# Mutating a minibinder against Defective in cullin neddylation protein

The target was the metazoan Defective in cullin neddylation protein.

Target sequence: MTRLGCDSIDKLRKRCETIDREIQDSQQFKDFYQFTFNFAKNPGQKGLDLEMAIAYWNFIFTGRFKFLDLWCEFLKSHYKRAIPKDTWNLLLEFSNTIDDTMSNYDEDGAWPVLIDEFVEYARPLITNATTPAASSNS

Starting binder sequence: PSPEYLRKARALAAAARKEEAILRKRQKELRAKIGKSMTAKEVQEEFNRLVGKALMRLYLKYKELFGDEESPEGAAILRDFAERWIGQ

The two are predicted to dock like this:
Amino acid sequence: MTRLGCDSIDKLRKRCETIDREIQDSQQFKDFYQFTFNFAKNPGQKGLDLEMAIAYWNFIFTGRFKFLDLWCEFLKSHYKRAIPKDTWNLLLEFSNTIDDTMSNYDEDGAWPVLIDEFVEYARPLITNATTPAASSNS
Amino acid sequence: PSPEYLRKARALAAAARKEEAILRKRQKELRAKIGKSMTAKEVQEEFNRLVGKALMRLYLKYKELFGDEESPEGAAILRDFAERWIGQ
Repeated sequence: MTRLGCDSIDKLRKRCETIDREIQDSQQFKDFYQFTFNFAKNPGQKGLDLEMAIAYWNFIFTGRFKFLDLWCEFLKSHYKRAIPKDTWNLLLEFSNTIDDTMSNYDEDGAWPVLIDEFVEYARPLITNATTPAASSNS
Repeated sequence: PSPEYLRKARALAAAARKEEAILRKRQKELRAKIGKSMTAKEVQEEFNRLVGKALMRLYLKYKELFGDEESPEGAAILRDFAERWIGQ
């Protein structure tokens, strides 16, 4: 057995430990995120009031979803309704999946209609932000 | 409610008071940076992040103390903490 073989086993073991910790941290946040919906909503209501959803997102989701500000602006202007539990839960999955240009979004996927509509709203704004020369200069 | 349950609820409430003390200190430190190294918006965003992390630590403590057993008093402690700090 060479010393390089022992080093490779140690490096593999450390990578496995790091991967395991990252999975546990992601699962802990997912559980916390989904639990938050239950105590944030008013008792007896199925959905979470939009203003309360936005407030909680800004506190627990900042730095975890690149498009959070744009998402909240979209909801205030185009939706204006309480957030369903499924939409709340799937937004985390969306945030973990979507790339920086939304180029990997699958319109035929199993996403809620509201997230489909958000992507339609957001894509032109992301494109315009990366090509400011297309805007009229004043 | 059992003495053990009340002990767990008091432990969670104590953890929440500790988190509040930390947040008050960090809020004062962050506010002192406005107009120097940070804008008011940057301070608010950073403070929001710290509150969110504090709430997550309290949730993890809640799960440690109560496990899968639902605790209305434990959930109320988390909600009371969130209502005091979220939307500030």

All structures and outcomes here were computed predictions rather than measurements, and real binding may differ.

## 1. L78V

The first mutation, L78V in helix 3 of the binder, was expected to make little difference. Leucine had rested against the target's F35, whereas the shorter valine met the target's F39. Trading one aromatic neighbour for another probably left a similar amount of nonpolar surface covered. The starting sequence remained the best design so far.

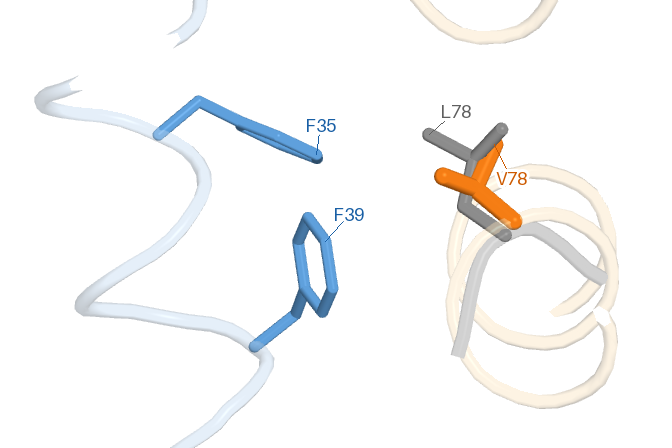
L78V is shown with the old side chain in gray, the new one in orange and target residues F35 and F39 in blue. In every panel, a dashed line is a polar contact in that particular model; some don't hold up in repeat predictions, and the text doesn't count them.

## 2. V51T

In helix 2, V51T was expected to help a great deal, and this mutant became the best design so far. Threonine has nearly the shape of valine, with a hydroxyl in place of a methyl, and it lay against the target's F59 just as valine had.

The new contacts appeared elsewhere. The binder's N48 reached the target's N58, while the binder's W85 and I86 picked up the target's F59 and M52, respectively. This suggested that the binder had settled more snugly, engaging more of its C-terminal end. The contacts at position 51 did not themselves explain why a hydroxyl should bring that about.

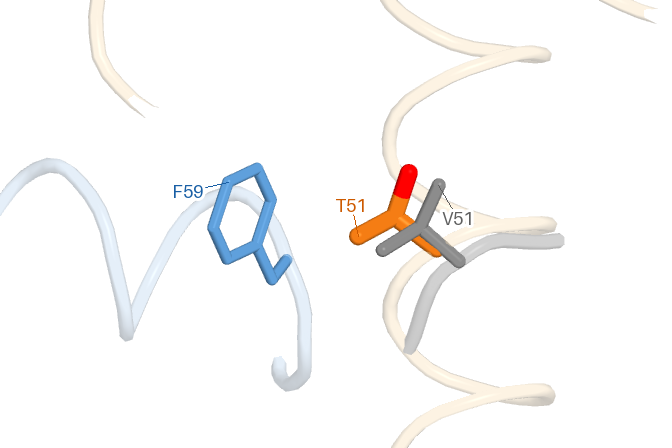
The binder's V51T mutation is shown beside target residue F59.

## 3. L78W

With V51T carried forward, L78W was expected neither to help nor to hurt. In this background the helix 3 leucine touched both F35 and F39 of the target, and tryptophan extended that reach to T36 and Y56. The binder's Y62 and A75 also met the target's F39, while its L55 left that ring for the target's F59.

The large indole seemed to redistribute the packing without improving it. Since valine had also been tolerated, size appeared to matter little here, and leucine stayed.

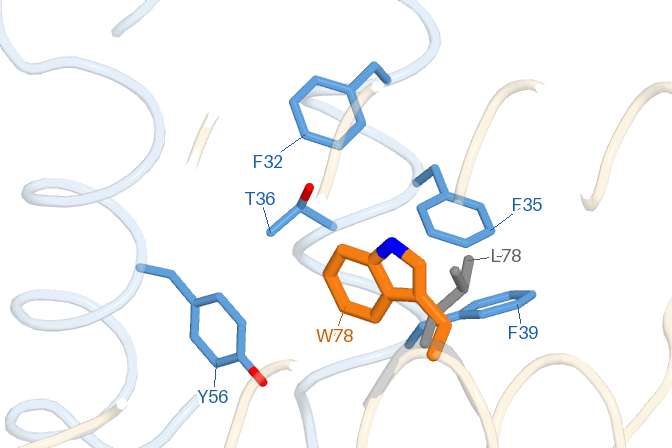
L78W is shown among target residues F32, F35, T36, F39 and Y56.

## 4. N48H

No real change was expected from N48H in helix 2. Asparagine sat against the target's N58 and F59, and histidine held on to both while adding the target's T62. Both side chains are polar with a flat end, which may be why one could stand in for the other. The mutation was not kept.

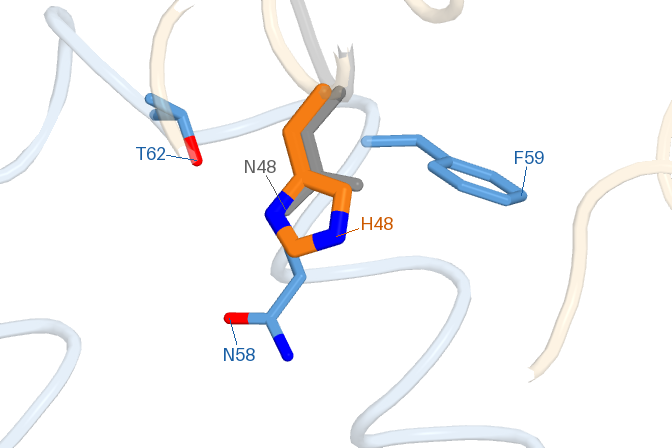
N48H is shown with target residues N58, F59 and T62.

## 5. I86K

The I86K mutant, altered in the binder's C-terminal loop, was expected to do about as well as the best design so far. Isoleucine had contacted the target's M52, A55 and F59. Lysine kept M52 and A55, gave up F59 and formed a salt bridge with the target's E51. Elsewhere, the binder's N48 gained the target's T62.

The methylenes of lysine can supply some of the packing of an aliphatic residue, and a salt bridge near solvent often yields little because both charges must shed water. Gains and losses plausibly cancelled, and isoleucine was retained.

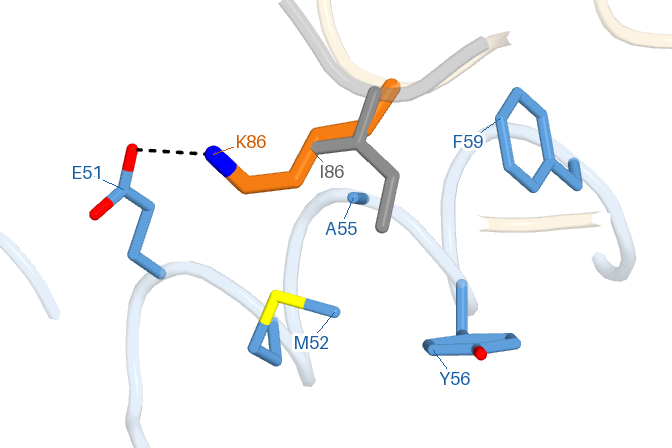
I86K is shown with target residues E51, M52, A55, Y56 and F59.

## 6. Y59F

Removing a hydroxyl from helix 2 of the binder with Y59F was expected to have little effect. Phenylalanine lay against the target's D31, F32 and F35, the same partners that tyrosine had. The hydroxyl therefore seemed dispensable for this packing, but its removal brought no advantage and was not carried forward.

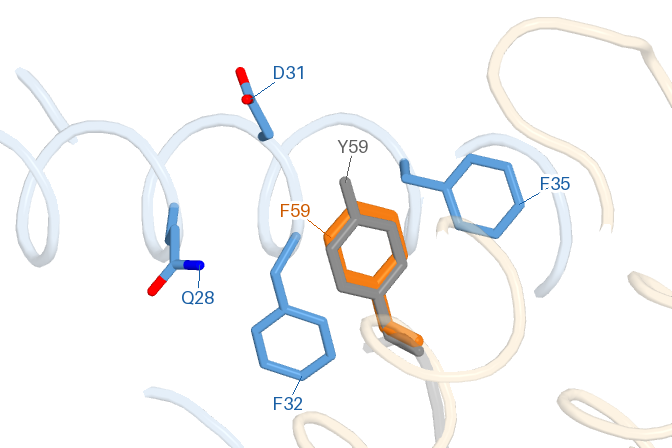
The binder's Y59F mutation is shown with target residues Q28, D31, F32 and F35.

## 7. A82L

A82L, in helix 3, was expected to leave matters much as they were. Alanine touched the target's Y56, and the longer leucine reached the target's F59 as well. Next door, the binder's E83 came against the target's Y56 and hydrogen-bonded to it. There was apparently room for a larger side chain, though the contacts did not reveal why filling it earned nothing. Alanine stayed.

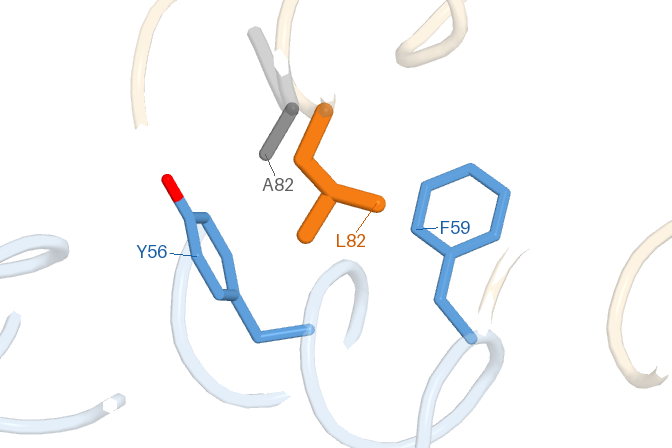
A82L is shown beside target residues Y56 and F59.

## 8. L55F

The helix 2 mutation L55F was expected to hurt. Leucine had nestled among the target's F32, F39 and Y56. Phenylalanine kept F32 and F39 but exchanged Y56 for the target's F59 and I60.

The effects spread along the helix in both directions. The binder's N48 lost the target's N58 and F59 and met T62 instead, and the binder's Y62 lost the target's F35. A new contact between the binder's A82 and the target's F59 did not make up the difference. The rigid ring was probably too bulky for this aromatic cluster and shifted helix 2 away from its other partners. The mutant was dropped.

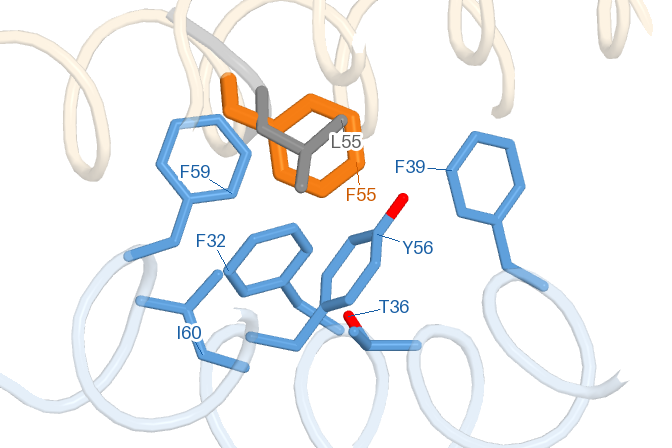
L55F is shown among target residues F32, T36, F39, Y56, F59 and I60.

## 9. L55I

At the same position, L55I was expected to be roughly neutral. Isoleucine kept the target's F32, let go of F39 and Y56, and found the target's F59, with no changes elsewhere in the interface. Taken with the phenylalanine mutant, this suggested that an aliphatic side chain of leucine's volume mattered more than exactly which rings it touched. Leucine remained in place.

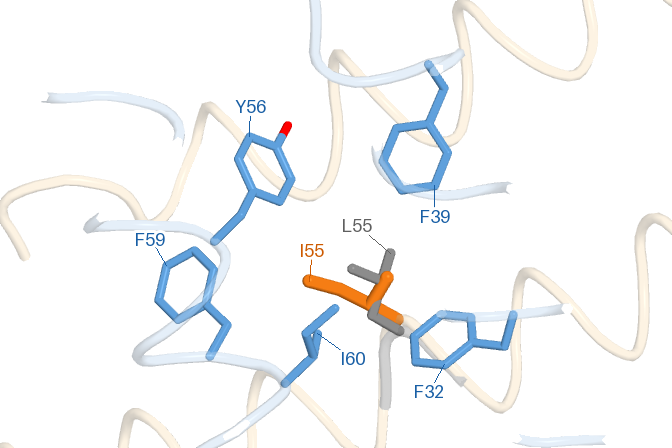
L55I is shown among target residues F32, F39, Y56, F59 and I60.

## 10. Y59L

Putting leucine into helix 2 with Y59L was expected to hurt badly. Tyrosine had covered the target's D31, F32 and F35, but the mutant could not be placed reliably on the target, so its contacts could not be interpreted. Because phenylalanine had been tolerated, the likely cause was the loss of the broad, flat ring, which a branched aliphatic group cannot imitate. The best design so far still carried only V51T.

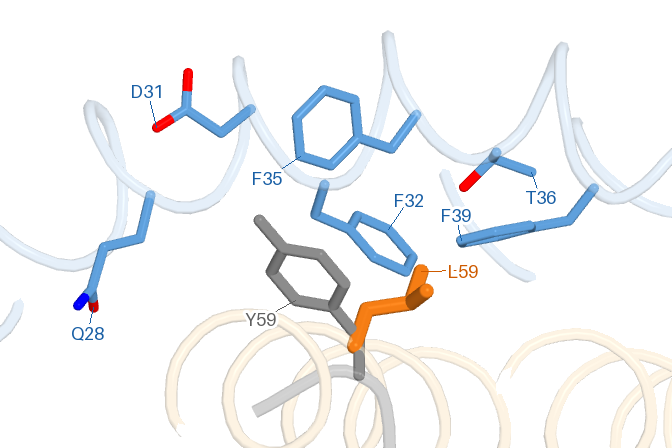
The binder's Y59L mutation is shown with target residues Q28, D31, F32, F35, T36 and F39.

## 11. M56F

M56F, also in helix 2, was expected to help, and it joined V51T in the best design so far. Methionine had lain against the target's Q28, F29 and F32, and phenylalanine had the same partners. The gain came despite the loss of a hydrogen bond from the binder's R79 to the backbone of the target's F39.

With the neighbours unchanged, the explanation presumably lay in the quality of the fit. A phenyl ring suits a patch lined with other phenylalanines, and it has less flexibility to surrender than methionine. The contrast with L55F suggested that adjacent positions on this helix had quite different room for a ring.

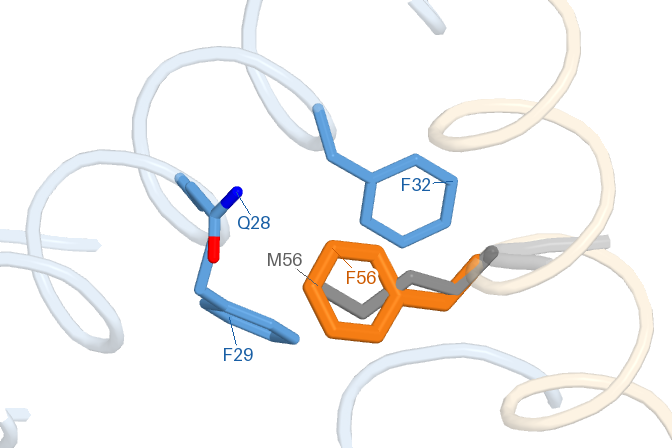
M56F is shown with target residues Q28, F29 and F32.

## 12. Y59T

Made on top of V51T and M56F, Y59T was expected to hurt severely. Threonine still touched the target's F32 and F35 but no longer reached D31. Farther away, the binder's N48 lost the target's N58, its E83 lost the target's M52, and its E45 moved away from the like-charged target residue D69.

Changes in both helices suggested that replacing the ring with a small, β-branched side chain had altered how the whole binder sat. Tyrosine was kept.

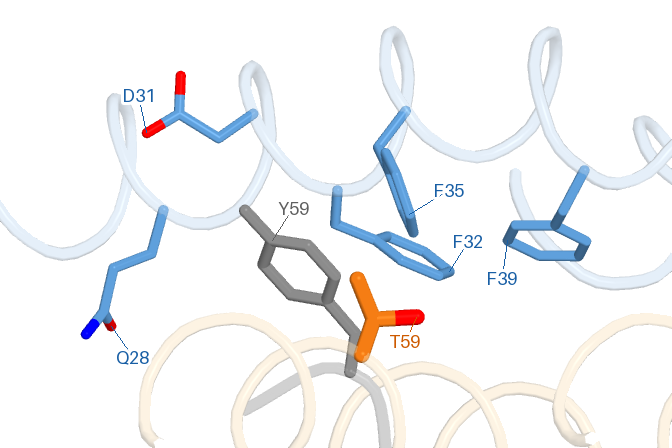
The binder's Y59T mutation is shown with target residues Q28, D31, F32, F35 and F39.

## 13. W85H

Near the end of helix 3, W85H was expected to make no appreciable difference. Both tryptophan and histidine leaned on the target's F59. A smaller and more polar ring apparently sufficed, which implied that the full indole surface was not needed. The best design so far was unchanged.

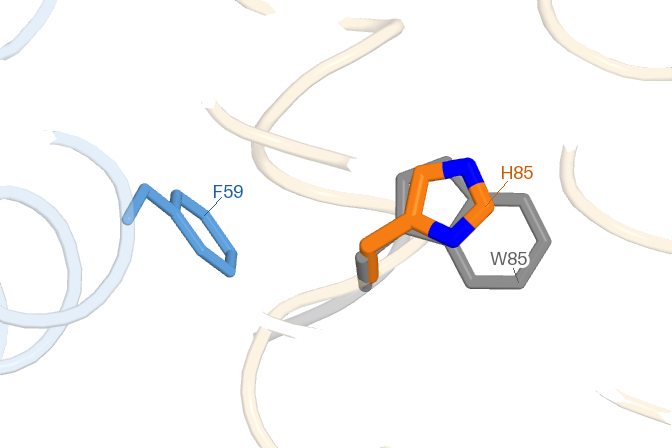
W85H is shown beside target residue F59.

## 14. R79Q

Neither help nor harm was expected from R79Q in helix 3. Arginine had lain along the target's F39 and reached into the following loop, hydrogen-bonding to the backbone of K41 and to N42. The shorter glutamine lost those bonds but stayed against F39 and bonded to its backbone. The binder's E83 also gained packing and a hydrogen bond with the target's Y56.

One polar arrangement seemed to substitute for another, so the positive charge did not appear essential. Arginine was retained.

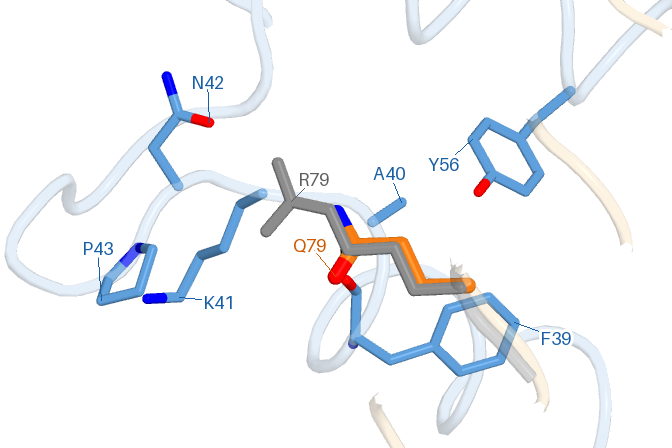
R79Q is shown with target residues F39, A40, K41, N42, P43 and Y56.

## 15. Y59M

The binder's Y59M mutation was expected to hurt a great deal. Like threonine, methionine kept the target's F32 and F35 and lost D31. The binder's F56 also lost the target's F29, its L55 exchanged the target's Y56 for F59, its A75 met the target's F39, and its E45 drew away from the target's D69.

Methionine is long and hydrophobic, so those properties alone seemed insufficient. Together with leucine and threonine, it pointed to a need for an aromatic ring at this point on helix 2. The mutant was discarded.

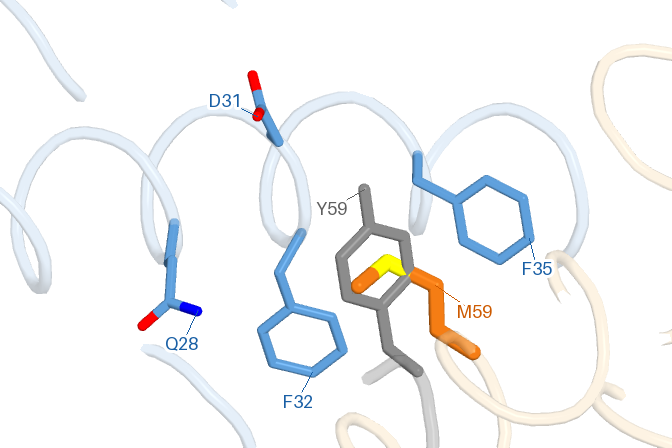
The binder's Y59M mutation is shown with target residues Q28, D31, F32 and F35.

## 16. E83A

Trimming a helix 3 side chain with E83A was expected to change little. Glutamate had rested on the target's M52, whereas alanine only grazed the target's Y56. Neither the charge nor the contact with methionine appeared to contribute much, and the mutation was not adopted.

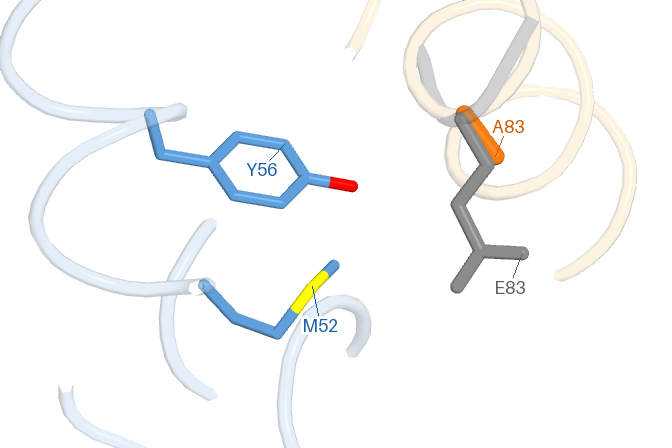
E83A is shown with target residues M52 and Y56.

## 17. Y59F

Y59F came up again, now alongside M56F, and was expected neither to help nor to hurt. Phenylalanine once more preserved tyrosine's contacts with the target's D31, F32 and F35. The same result in both backgrounds strengthened the inference that the ring did the work, with little input from the hydroxyl. Tyrosine stayed.

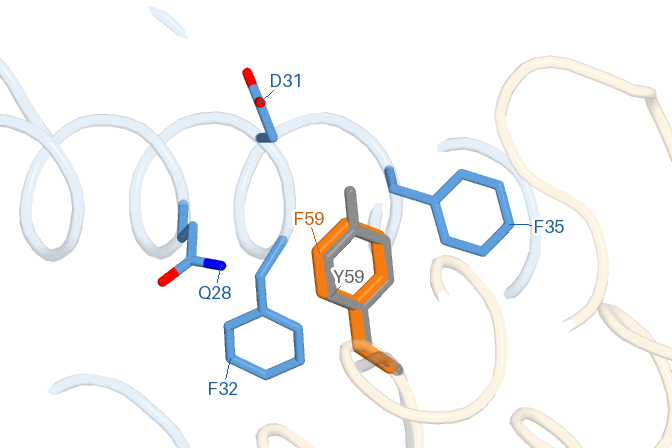
Y59F in the binder is shown beside target residues Q28, D31, F32 and F35.

## 18. E45N

For E45N in helix 2, the expected effect was negligible. Glutamate touched the target's T62 and lay close to the negatively charged D69. Asparagine kept the T62 contact and removed the pairing of like charges. That repulsion had probably been weak, perhaps because water could screen it, and the mutation was not kept.

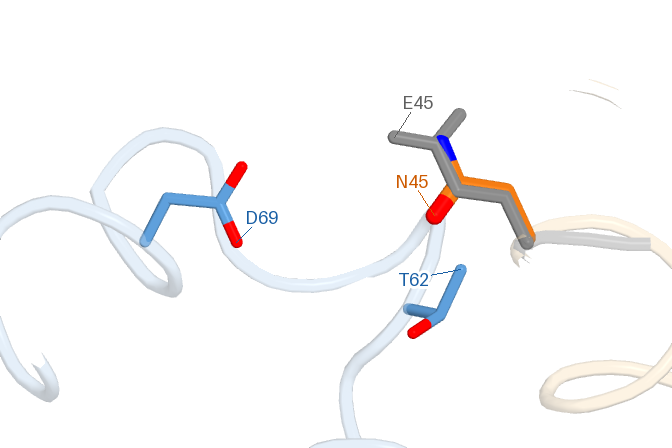
E45N is shown with target residues T62 and D69.

## The final design

The best design overall carried V51T and M56F. It was expected to be far better than the starting binder, and its interface was predicted with confidence.

Final binder sequence: PSPEYLRKARALAAAARKEEAILRKRQKELRAKIGKSMTAKEVQEEFNRLTGKALFRLYLKYKELFGDEESPEGAAILRDFAERWIGQ

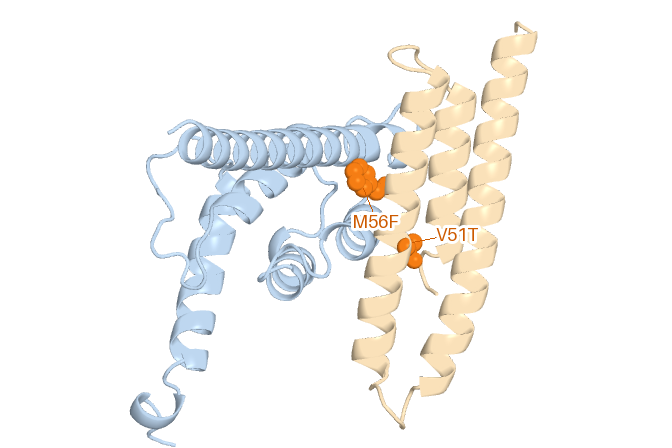
The whole final complex is shown with the target in pale blue, the binder in pale orange and the side chains changed by V51T and M56F as orange spheres.

## What this target wanted from a binder

The predictions favored a binder that laid helices 2 and 3 across the target's aromatic surface of F29, F32, F35, F39, Y56 and F59. Every mutation that changed the outcome fell in helix 2. Binder position 59 needed an aromatic ring, either tyrosine or phenylalanine, against the target's D31, F32 and F35. Phenylalanine was preferred to methionine at position 56, and leucine or isoleucine suited position 55. At position 51, threonine in place of valine gave the largest predicted gain.

The binder's positions 45, 48, 78, 79, 82, 83, 85 and 86 rounded out the interface and tolerated the substitutions tried. Extra bulk, a new salt bridge, rearranged hydrogen bonds and relief of a like-charge pair brought no predicted benefit at these sites, so added contacts alone were a poor guide. The changes to avoid, according to the predictions, were a bulky ring at binder position 55 and, above all, a nonaromatic side chain at binder position 59.